# Fitting a minibinder to a bacterial toxin

How can a small protein cover greasy side chains that sit among positive charges? That is the problem posed by this site on a bacterial cytotoxic translational repressor, part of a toxin-antitoxin stability system. Leucine and aromatic rings favor burial, while the lysines and arginine beside them need water or polar partners.

Target sequence: MNSIQWTAKATKQLRKLKNTAMQKRIYTETQALANFPNCAKIKKLTDTERDYRLRIGDYRVFFSVDGAVRIICIEEVKKRDERT

Starting binder, 93 residues: SREERNREIARLRRRYRRRFRRVRTADELLAAFRDGRRALRAMGVNAMPDARFEELVREIRAERAAGRLSRALVAEVAEEVADMIWLLWLANQ

Computed backbone of the complex, before any changes:
């Protein structure tokens, strides 16, 4: 199983949502990455096996994978650019 | 229990808020940073990658060698620890 770490940038972005229910959902759903690559809703972002995103509702969680040490690092949490 | 853990997290938040407020030297900042990260890991949140921790330690040591301690660096380190304690609280909800 992978160890999941949160960067200061991603943590600050998550905190700025100021919506505890959504923050909790995002945190909880990122914990499923412990089973990476055996998990749903991910997309590879580069030709490397390093950079991915996880889809959570209107949010995208960007993460990097260090397979040699089984570490997944949560790099960013961003809302999809959506206009009403 | 969740209540016991929430009280423990609240004590940690108060302890480190006060500790960073009182920092006056680079050595004090480094000790507060190391102790805070250790405490967070002991409570089960691996919230700061080793590379980021080492980067900030190098910055603190560089300011010590220059005989300075910028308020911006103290604030940056304090905020990172505070955000990680918040993440620990979130994980416990």
């Amino acid at each position: 199983m992978n160890s999941i770490q949160w960067t200061a940038k991603a943590t600050k972005q998550l905190r700025k949502l100021k919506n505890t229910a959504m923050q909790k959902r995002i945190y909880t759903e990122t914990q499923a990455l412990a089973n990476f690559p055996n998990c749903a809703k991910i997309k590879k972002l580069t030709d490397t096996e390093r950079d991915y995103r996880l889809r959570i509702g209107d949010y995208r969680v960007f993460f990097s994978v260090d397979g040699a040490v089984r570490i997944i690092c949560i790099e960013e949490v961003k809302k999809r650019d959506e206009r009403t | 229990s969740r209540e016991e853990r929430n009280r423990e997290i609240a004590r940690l938040r108060r302890r480190y808020r006060r500790r960073f407020r009182r920092v006056r030297t680079a050595d004090e900042l480094l000790a507060a940073f190391r102790d805070g990260r250790r405490a967070l890991r002991a409570m089960g949140v691996n919230a700061m990658p080793d590379a980021r921790f080492e980067e900030l330690v190098r910055e603190i040591r560089a300011e010590r060698a220059a005989g300075r301690l910028s308020r911006a660096l103290v604030a940056e380190v304090a905020e990172e620890v505070a955000d990680m304690i918040w993440l620990l609280w979130l994980a416990n909800q």

At the start, the binder's fourth helix lies against a helical face of the target, and a binder loop reaches toward the strand holding target Q5 and W6. Each mutant is made from, and compared with, the best design so far, called the incumbent. All structures and binding effects are computed, not measured, and may be mistaken.

## 1. A91L

Would A91L change how strongly the binder is predicted to hold the target?

Result: No, predicted binding is essentially the same, and the incumbent stays. In helix 4, leucine rests against target Y27 just as alanine does. The larger side chain appears to fit without adding anything useful.

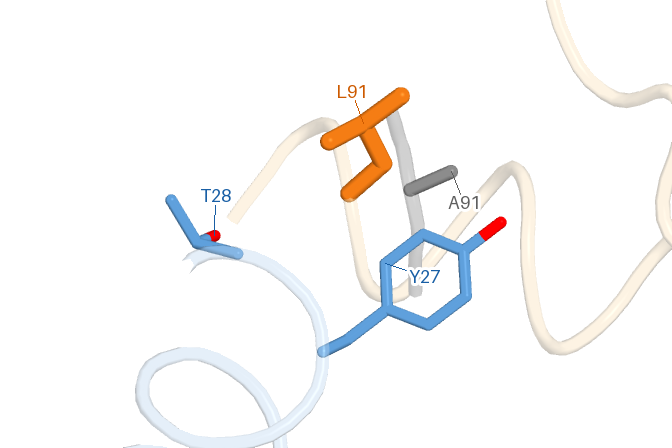
A91L beside target Y27 and T28, with the old side chain gray, the new one orange and target residues blue. The close-ups each come from a single predicted structure, whose polar contacts are dashed; the text goes by what most predictions agree on, which may be fewer bonds.

## 2. L90H

What's the likely effect of L90H?

Result: A large predicted loss in binding, so leucine stays. From helix 4, L90 nestles among target L14, Q23, K24 and Y27. With histidine, the binder cannot be placed reliably. A polar ring is plausibly a poor substitute against these largely nonpolar surfaces.

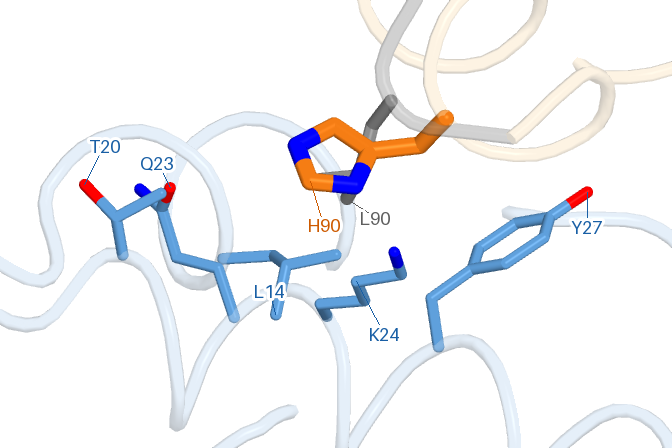
L90H with target L14, T20, Q23, K24 and Y27.

## 3. L90Y

True or false: L90Y strengthens predicted binding.

Result: False; computed binding is far weaker, and the mutant is dropped. Again no dependable bound arrangement emerges. Since both rings fare badly, the hollow around target L14 and Y27 probably suits leucine's shape as well as its greasiness.

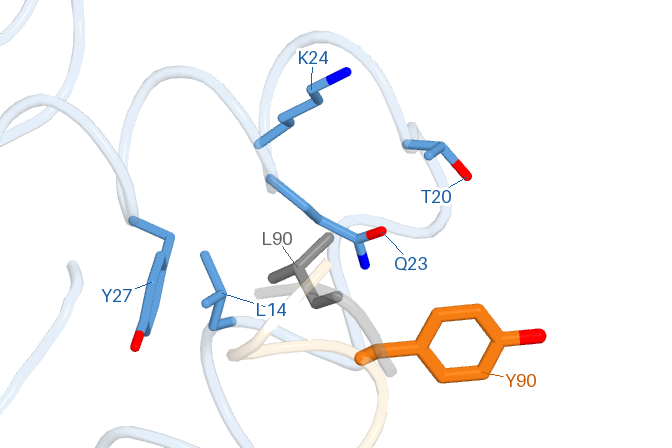
L90Y laid onto the incumbent's pose, with target L14, T20, Q23, K24 and Y27.

## 4. A82D

Would A82D bind any differently from the incumbent in the predictions?

Result: Yes, it is predicted to bind more strongly and becomes the incumbent. The helix 4 alanine only grazes target R15, whereas aspartate forms a salt bridge with it. That pairing of opposite charges likely explains the gain, even though binder R17 now lies near the same arginine.

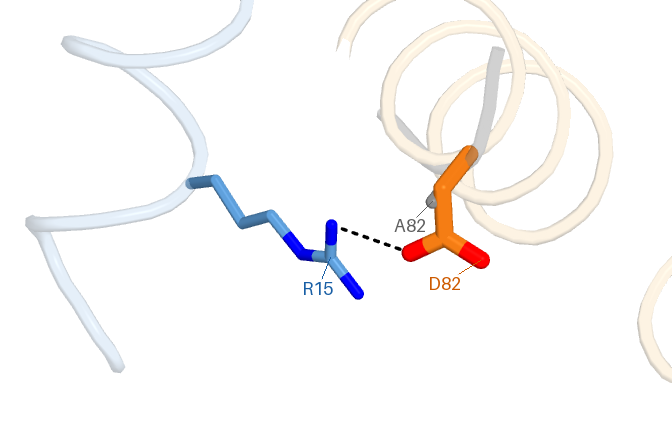
A82D beside target R15.

## 5. W86E

What is W86E likely to do?

Result: It sharply weakens predicted binding and is set aside. In helix 4, tryptophan spreads across target T11, L14, R15 and Q23. Glutamate gains a salt bridge to R15 but leaves the rest of that patch. A charge pair apparently cannot repay the loss of a broad covering ring.

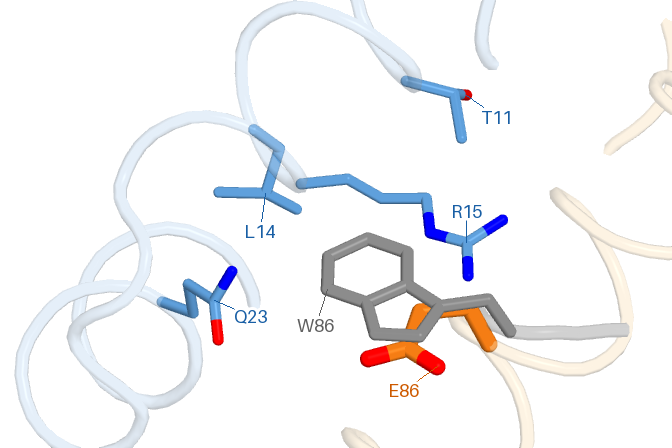
W86E with target T11, L14, R15 and Q23.

## 6. Q93D

True or false: Q93D improves modelled binding.

Result: False; modelled binding falls steeply, so glutamine stays. The binder's terminal residue hydrogen-bonds through its backbone to target K24, but aspartate holds no lasting contact. The distant binder residues M48 and P49 also lose contacts with target W6 and T7. Why an acid near a lysine does so poorly is not clear from these contacts.

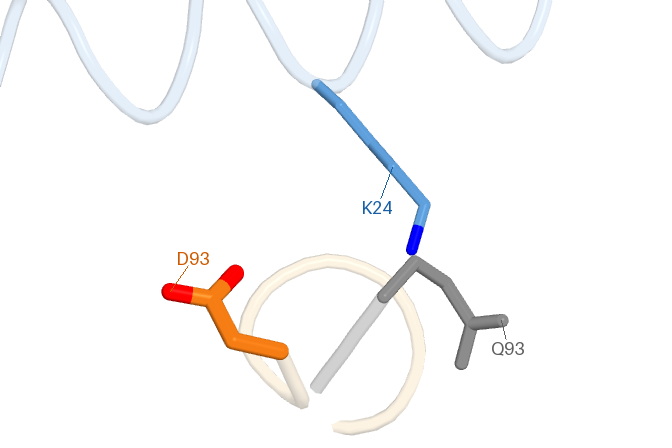
Q93D beside target K24.

## 7. N46S

Would N46S alter the predicted grip on the target?

Result: No, predicted binding hardly differs, and the incumbent stands. The loop asparagine hydrogen-bonds to target S3, while the shorter serine merely brushes target I4 and Q5. The backbone bond from binder M48 to target W6 also goes, suggesting that neither bond is decisive.

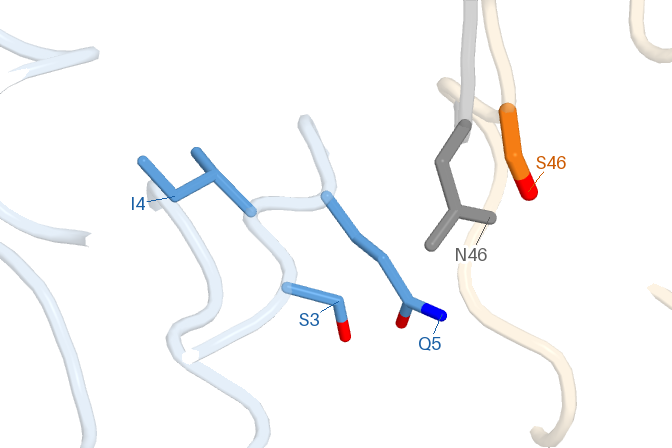
N46S with target S3, I4 and Q5.

## 8. D83S

What's the expected effect of D83S?

Result: No real change in computed binding, so aspartate is kept. In helix 4, D83 forms salt bridges with target K12 and R15; serine only skims target T11 and R15. Neighboring binder acids, including D82, may cover for the missing charge.

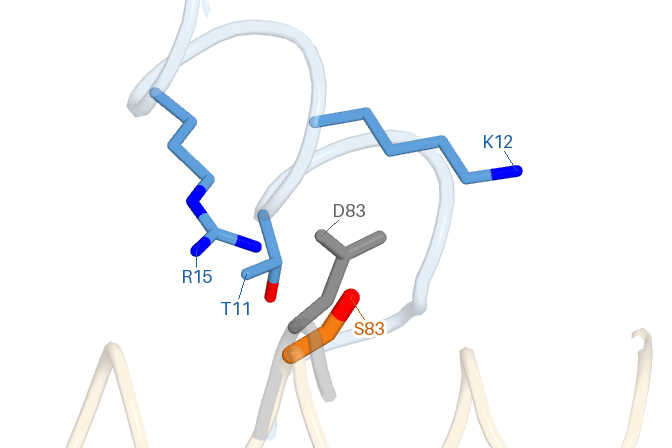
D83S with target T11, K12 and R15.

## 9. A91V

True or false: A91V tightens predicted binding.

Result: False; predicted binding weakens, and alanine remains. Valine still meets target Y27, but binder L90 loses touch with target L14, and loop contacts with target W6 and T7 slip. Leucine is tolerated here in the starting design, so size alone is an unlikely cause. Valine's branching next to the backbone may sit awkwardly in the helix.

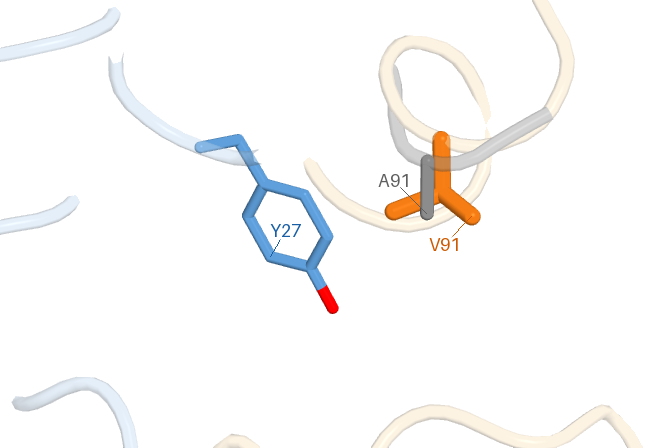
A91V beside target Y27.

## 10. W86Y

Would W86Y be expected to bind differently from the incumbent?

Result: No, expected binding is about equal, and tryptophan stays. Tyrosine gives up target T11 and L14, keeps R15 and Q23, and adds a hydrogen bond to Q23. The new bond may offset the smaller ring's reduced coverage.

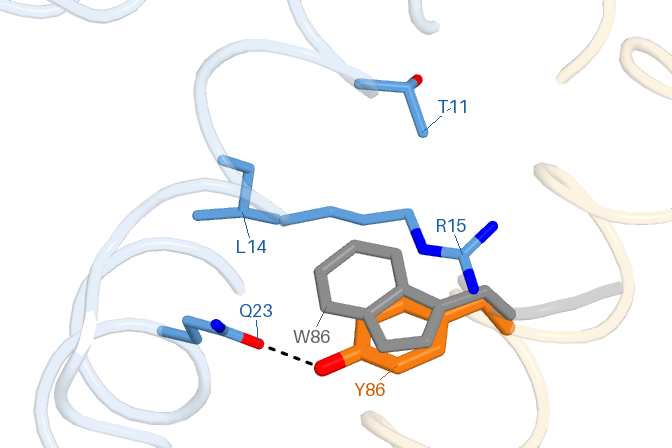
W86Y with target T11, L14, R15 and Q23.

## 11. M48N

What's the likely effect of M48N?

Result: A predicted gain in binding, making A82D/M48N the incumbent. Either residue at this loop position forms a backbone hydrogen bond with target W6. The difference appears at binder N46, which now lies against target I4 and bonds to the backbones of I4 and W6. The benefit may therefore be indirect, through the loop's fit along the strand.

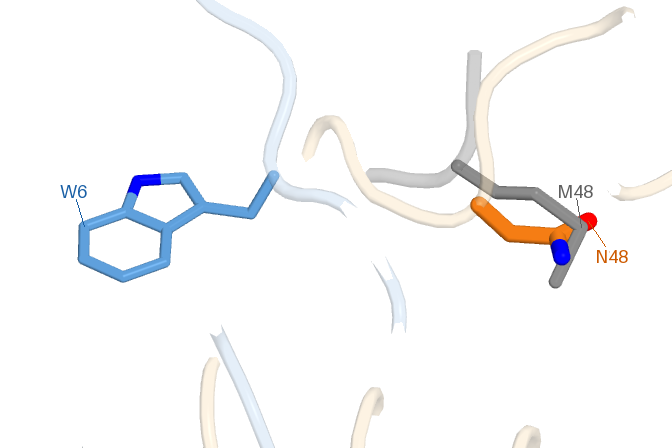
M48N beside target W6.

## 12. P49H

True or false: P49H strengthens computed binding.

Result: True, computed binding improves, and P49H joins the incumbent. The loop proline leans on target W6 and T7, whereas histidine has no consistent partner. Instead, binder D50 settles against target T7 and A8 and hydrogen-bonds to the A8 backbone, while binder N46 releases target I4. Removing the rigid proline may let the loop seat itself differently.

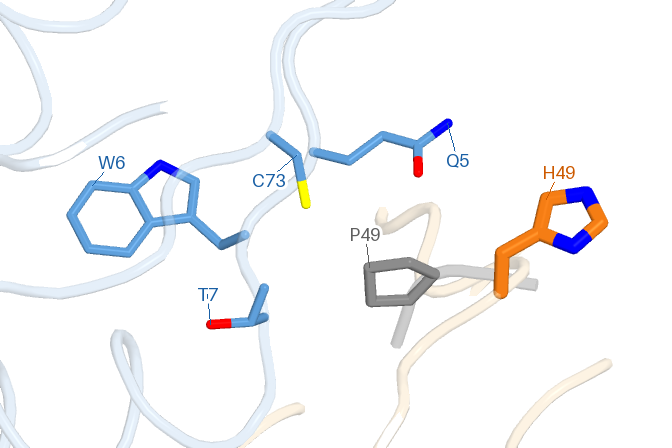
P49H with target Q5, W6, T7 and C73.

## 13. N48M

Would restoring methionine through N48M change predicted binding?

Result: No, the prediction is essentially level, so asparagine is carried forward. In this incumbent N48 no longer holds the target steadily, and methionine only just reaches target Q5. Binder D50 loses its contacts, perhaps balanced by a new backbone bond between binder A47 and target W6. Asparagine's earlier advantage seems to depend on the surrounding loop.

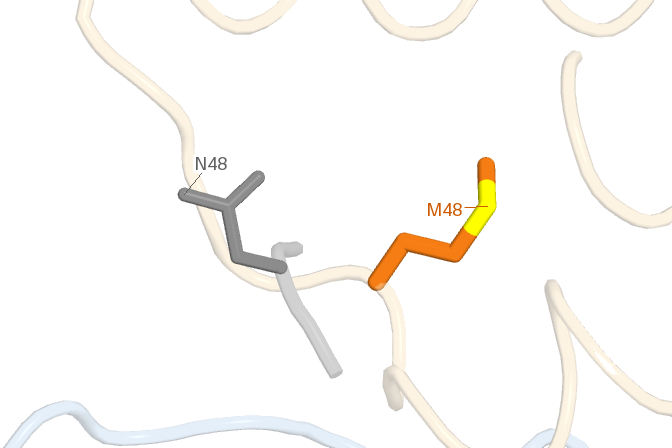
N48M, with the old binder laid onto the new pose and no target residue near enough to draw.

## 14. W86Y

What is W86Y likely to do now that M48N/P49H is present?

Result: It lowers predicted binding, and tryptophan is retained. Tyrosine again trades target T11 and L14 for a hydrogen bond to Q23. This time binder D50 also leaves target T7 and A8, as the loop picks up contacts with target Q5 and W6. The cost of a helix mutation may thus depend on a loop far away in sequence.

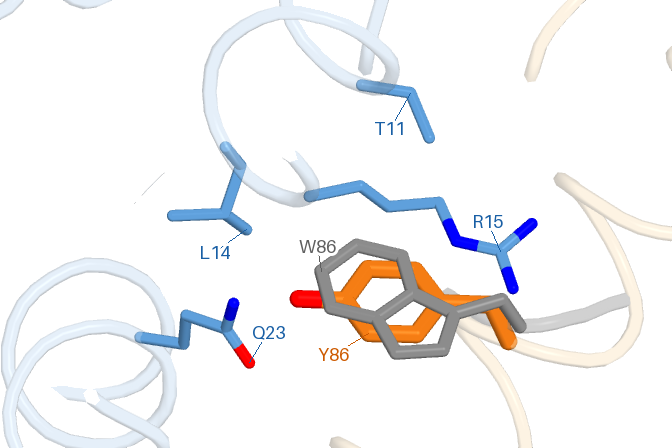
W86Y with target T11, L14, R15 and Q23.

## 15. D50Y

True or false: D50Y raises predicted affinity.

Result: False; predicted affinity drops, and the incumbent holds. Tyrosine keeps neither the loop aspartate's contacts with target T7 and A8 nor its bond to the A8 backbone. Binder F53 and M84 also part from target A8 and T11, respectively. A compact hydrogen-bond acceptor probably fits this spot better than a bulky ring.

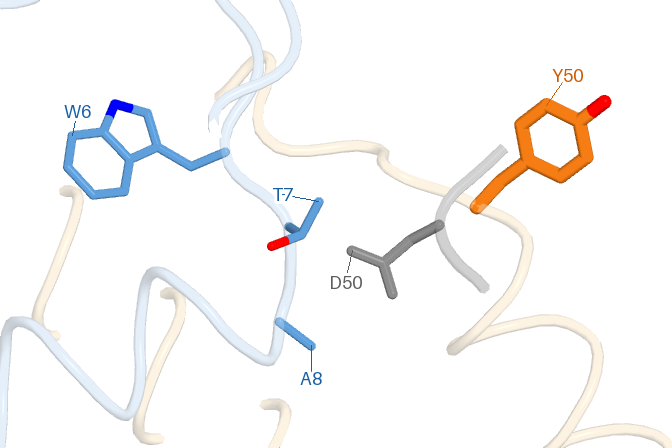
D50Y with target W6, T7 and A8.

## 16. N48D

Would N48D make any difference to modelled binding?

Result: No, modelled binding is much the same, and asparagine stays. Neither residue engages the target persistently, and no other contacts shift. The added charge presumably faces water.

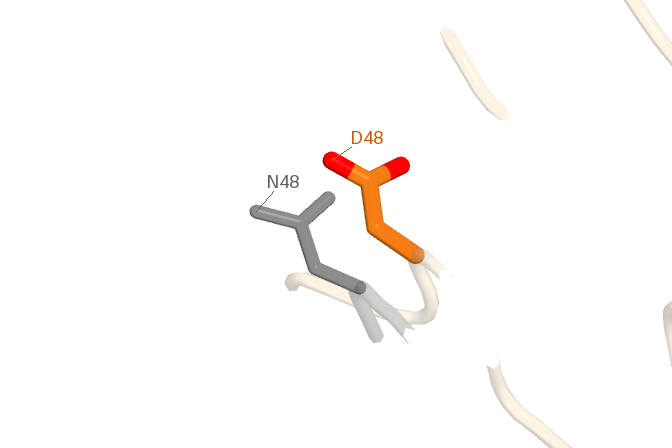
N48D, with no target residue close enough to show.

## 17. L87S

What's the likely effect of L87S?

Result: A severe loss of predicted binding, so leucine is kept. From helix 4, L87 fits against target W6, T11 and Y27. The serine mutant yields no trustworthy model of the complex. A small polar side chain would likely leave those aromatic rings poorly covered.

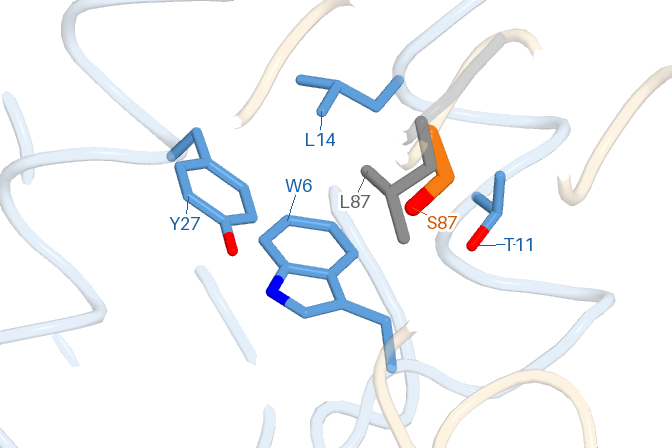
L87S laid onto the incumbent's pose, with target W6, T11, L14 and Y27.

## What does this target want from a binder?

The best design in the series is A82D/M48N/P49H. It is predicted to bind far better than the start, and its interface is modelled with confidence.

Its sequence: SREERNREIARLRRRYRRRFRRVRTADELLAAFRDGRRALRAMGVNANHDARFEELVREIRAERAAGRLSRALVAEVAEEVDDMIWLLWLANQ

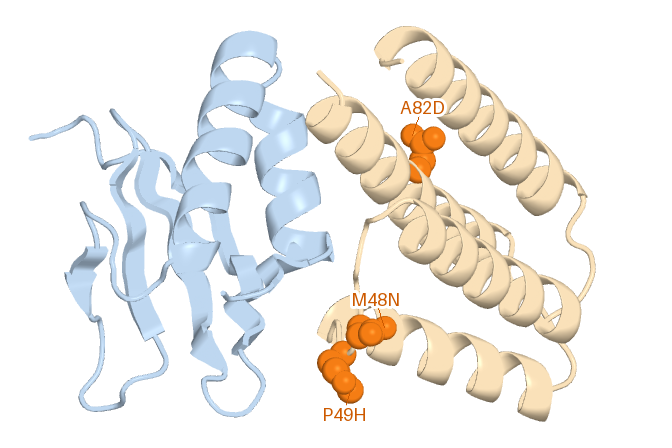
The whole final complex, with the target pale blue, the binder pale orange and the A82D/M48N/P49H side chains as orange spheres.

The predictions favor a nonpolar core on binder helix 4: leucines at 87 and 90 against the target's W6, L14 and Y27 patch, and tryptophan at 86 spanning target T11, L14, R15 and Q23. They disfavor serine at 87, histidine or tyrosine at 90, and glutamate at 86, where tyrosine is tolerated only before the loop changes. Alanine suffices at binder position 91, and valine is best avoided.

Around that core, they favor aspartate at binder position 82 to pair with target R15. Acid is not rewarded everywhere, however: binder D83 can give way to serine, and position 93 does far better as glutamine than as aspartate.

In the binder loop, they favor histidine over proline at 49 and a small acceptor, aspartate, at 50 to meet the backbone of target A8. With H49 in place, position 48 accepts asparagine, methionine or aspartate about equally, so loop residues are best judged together with their neighbors.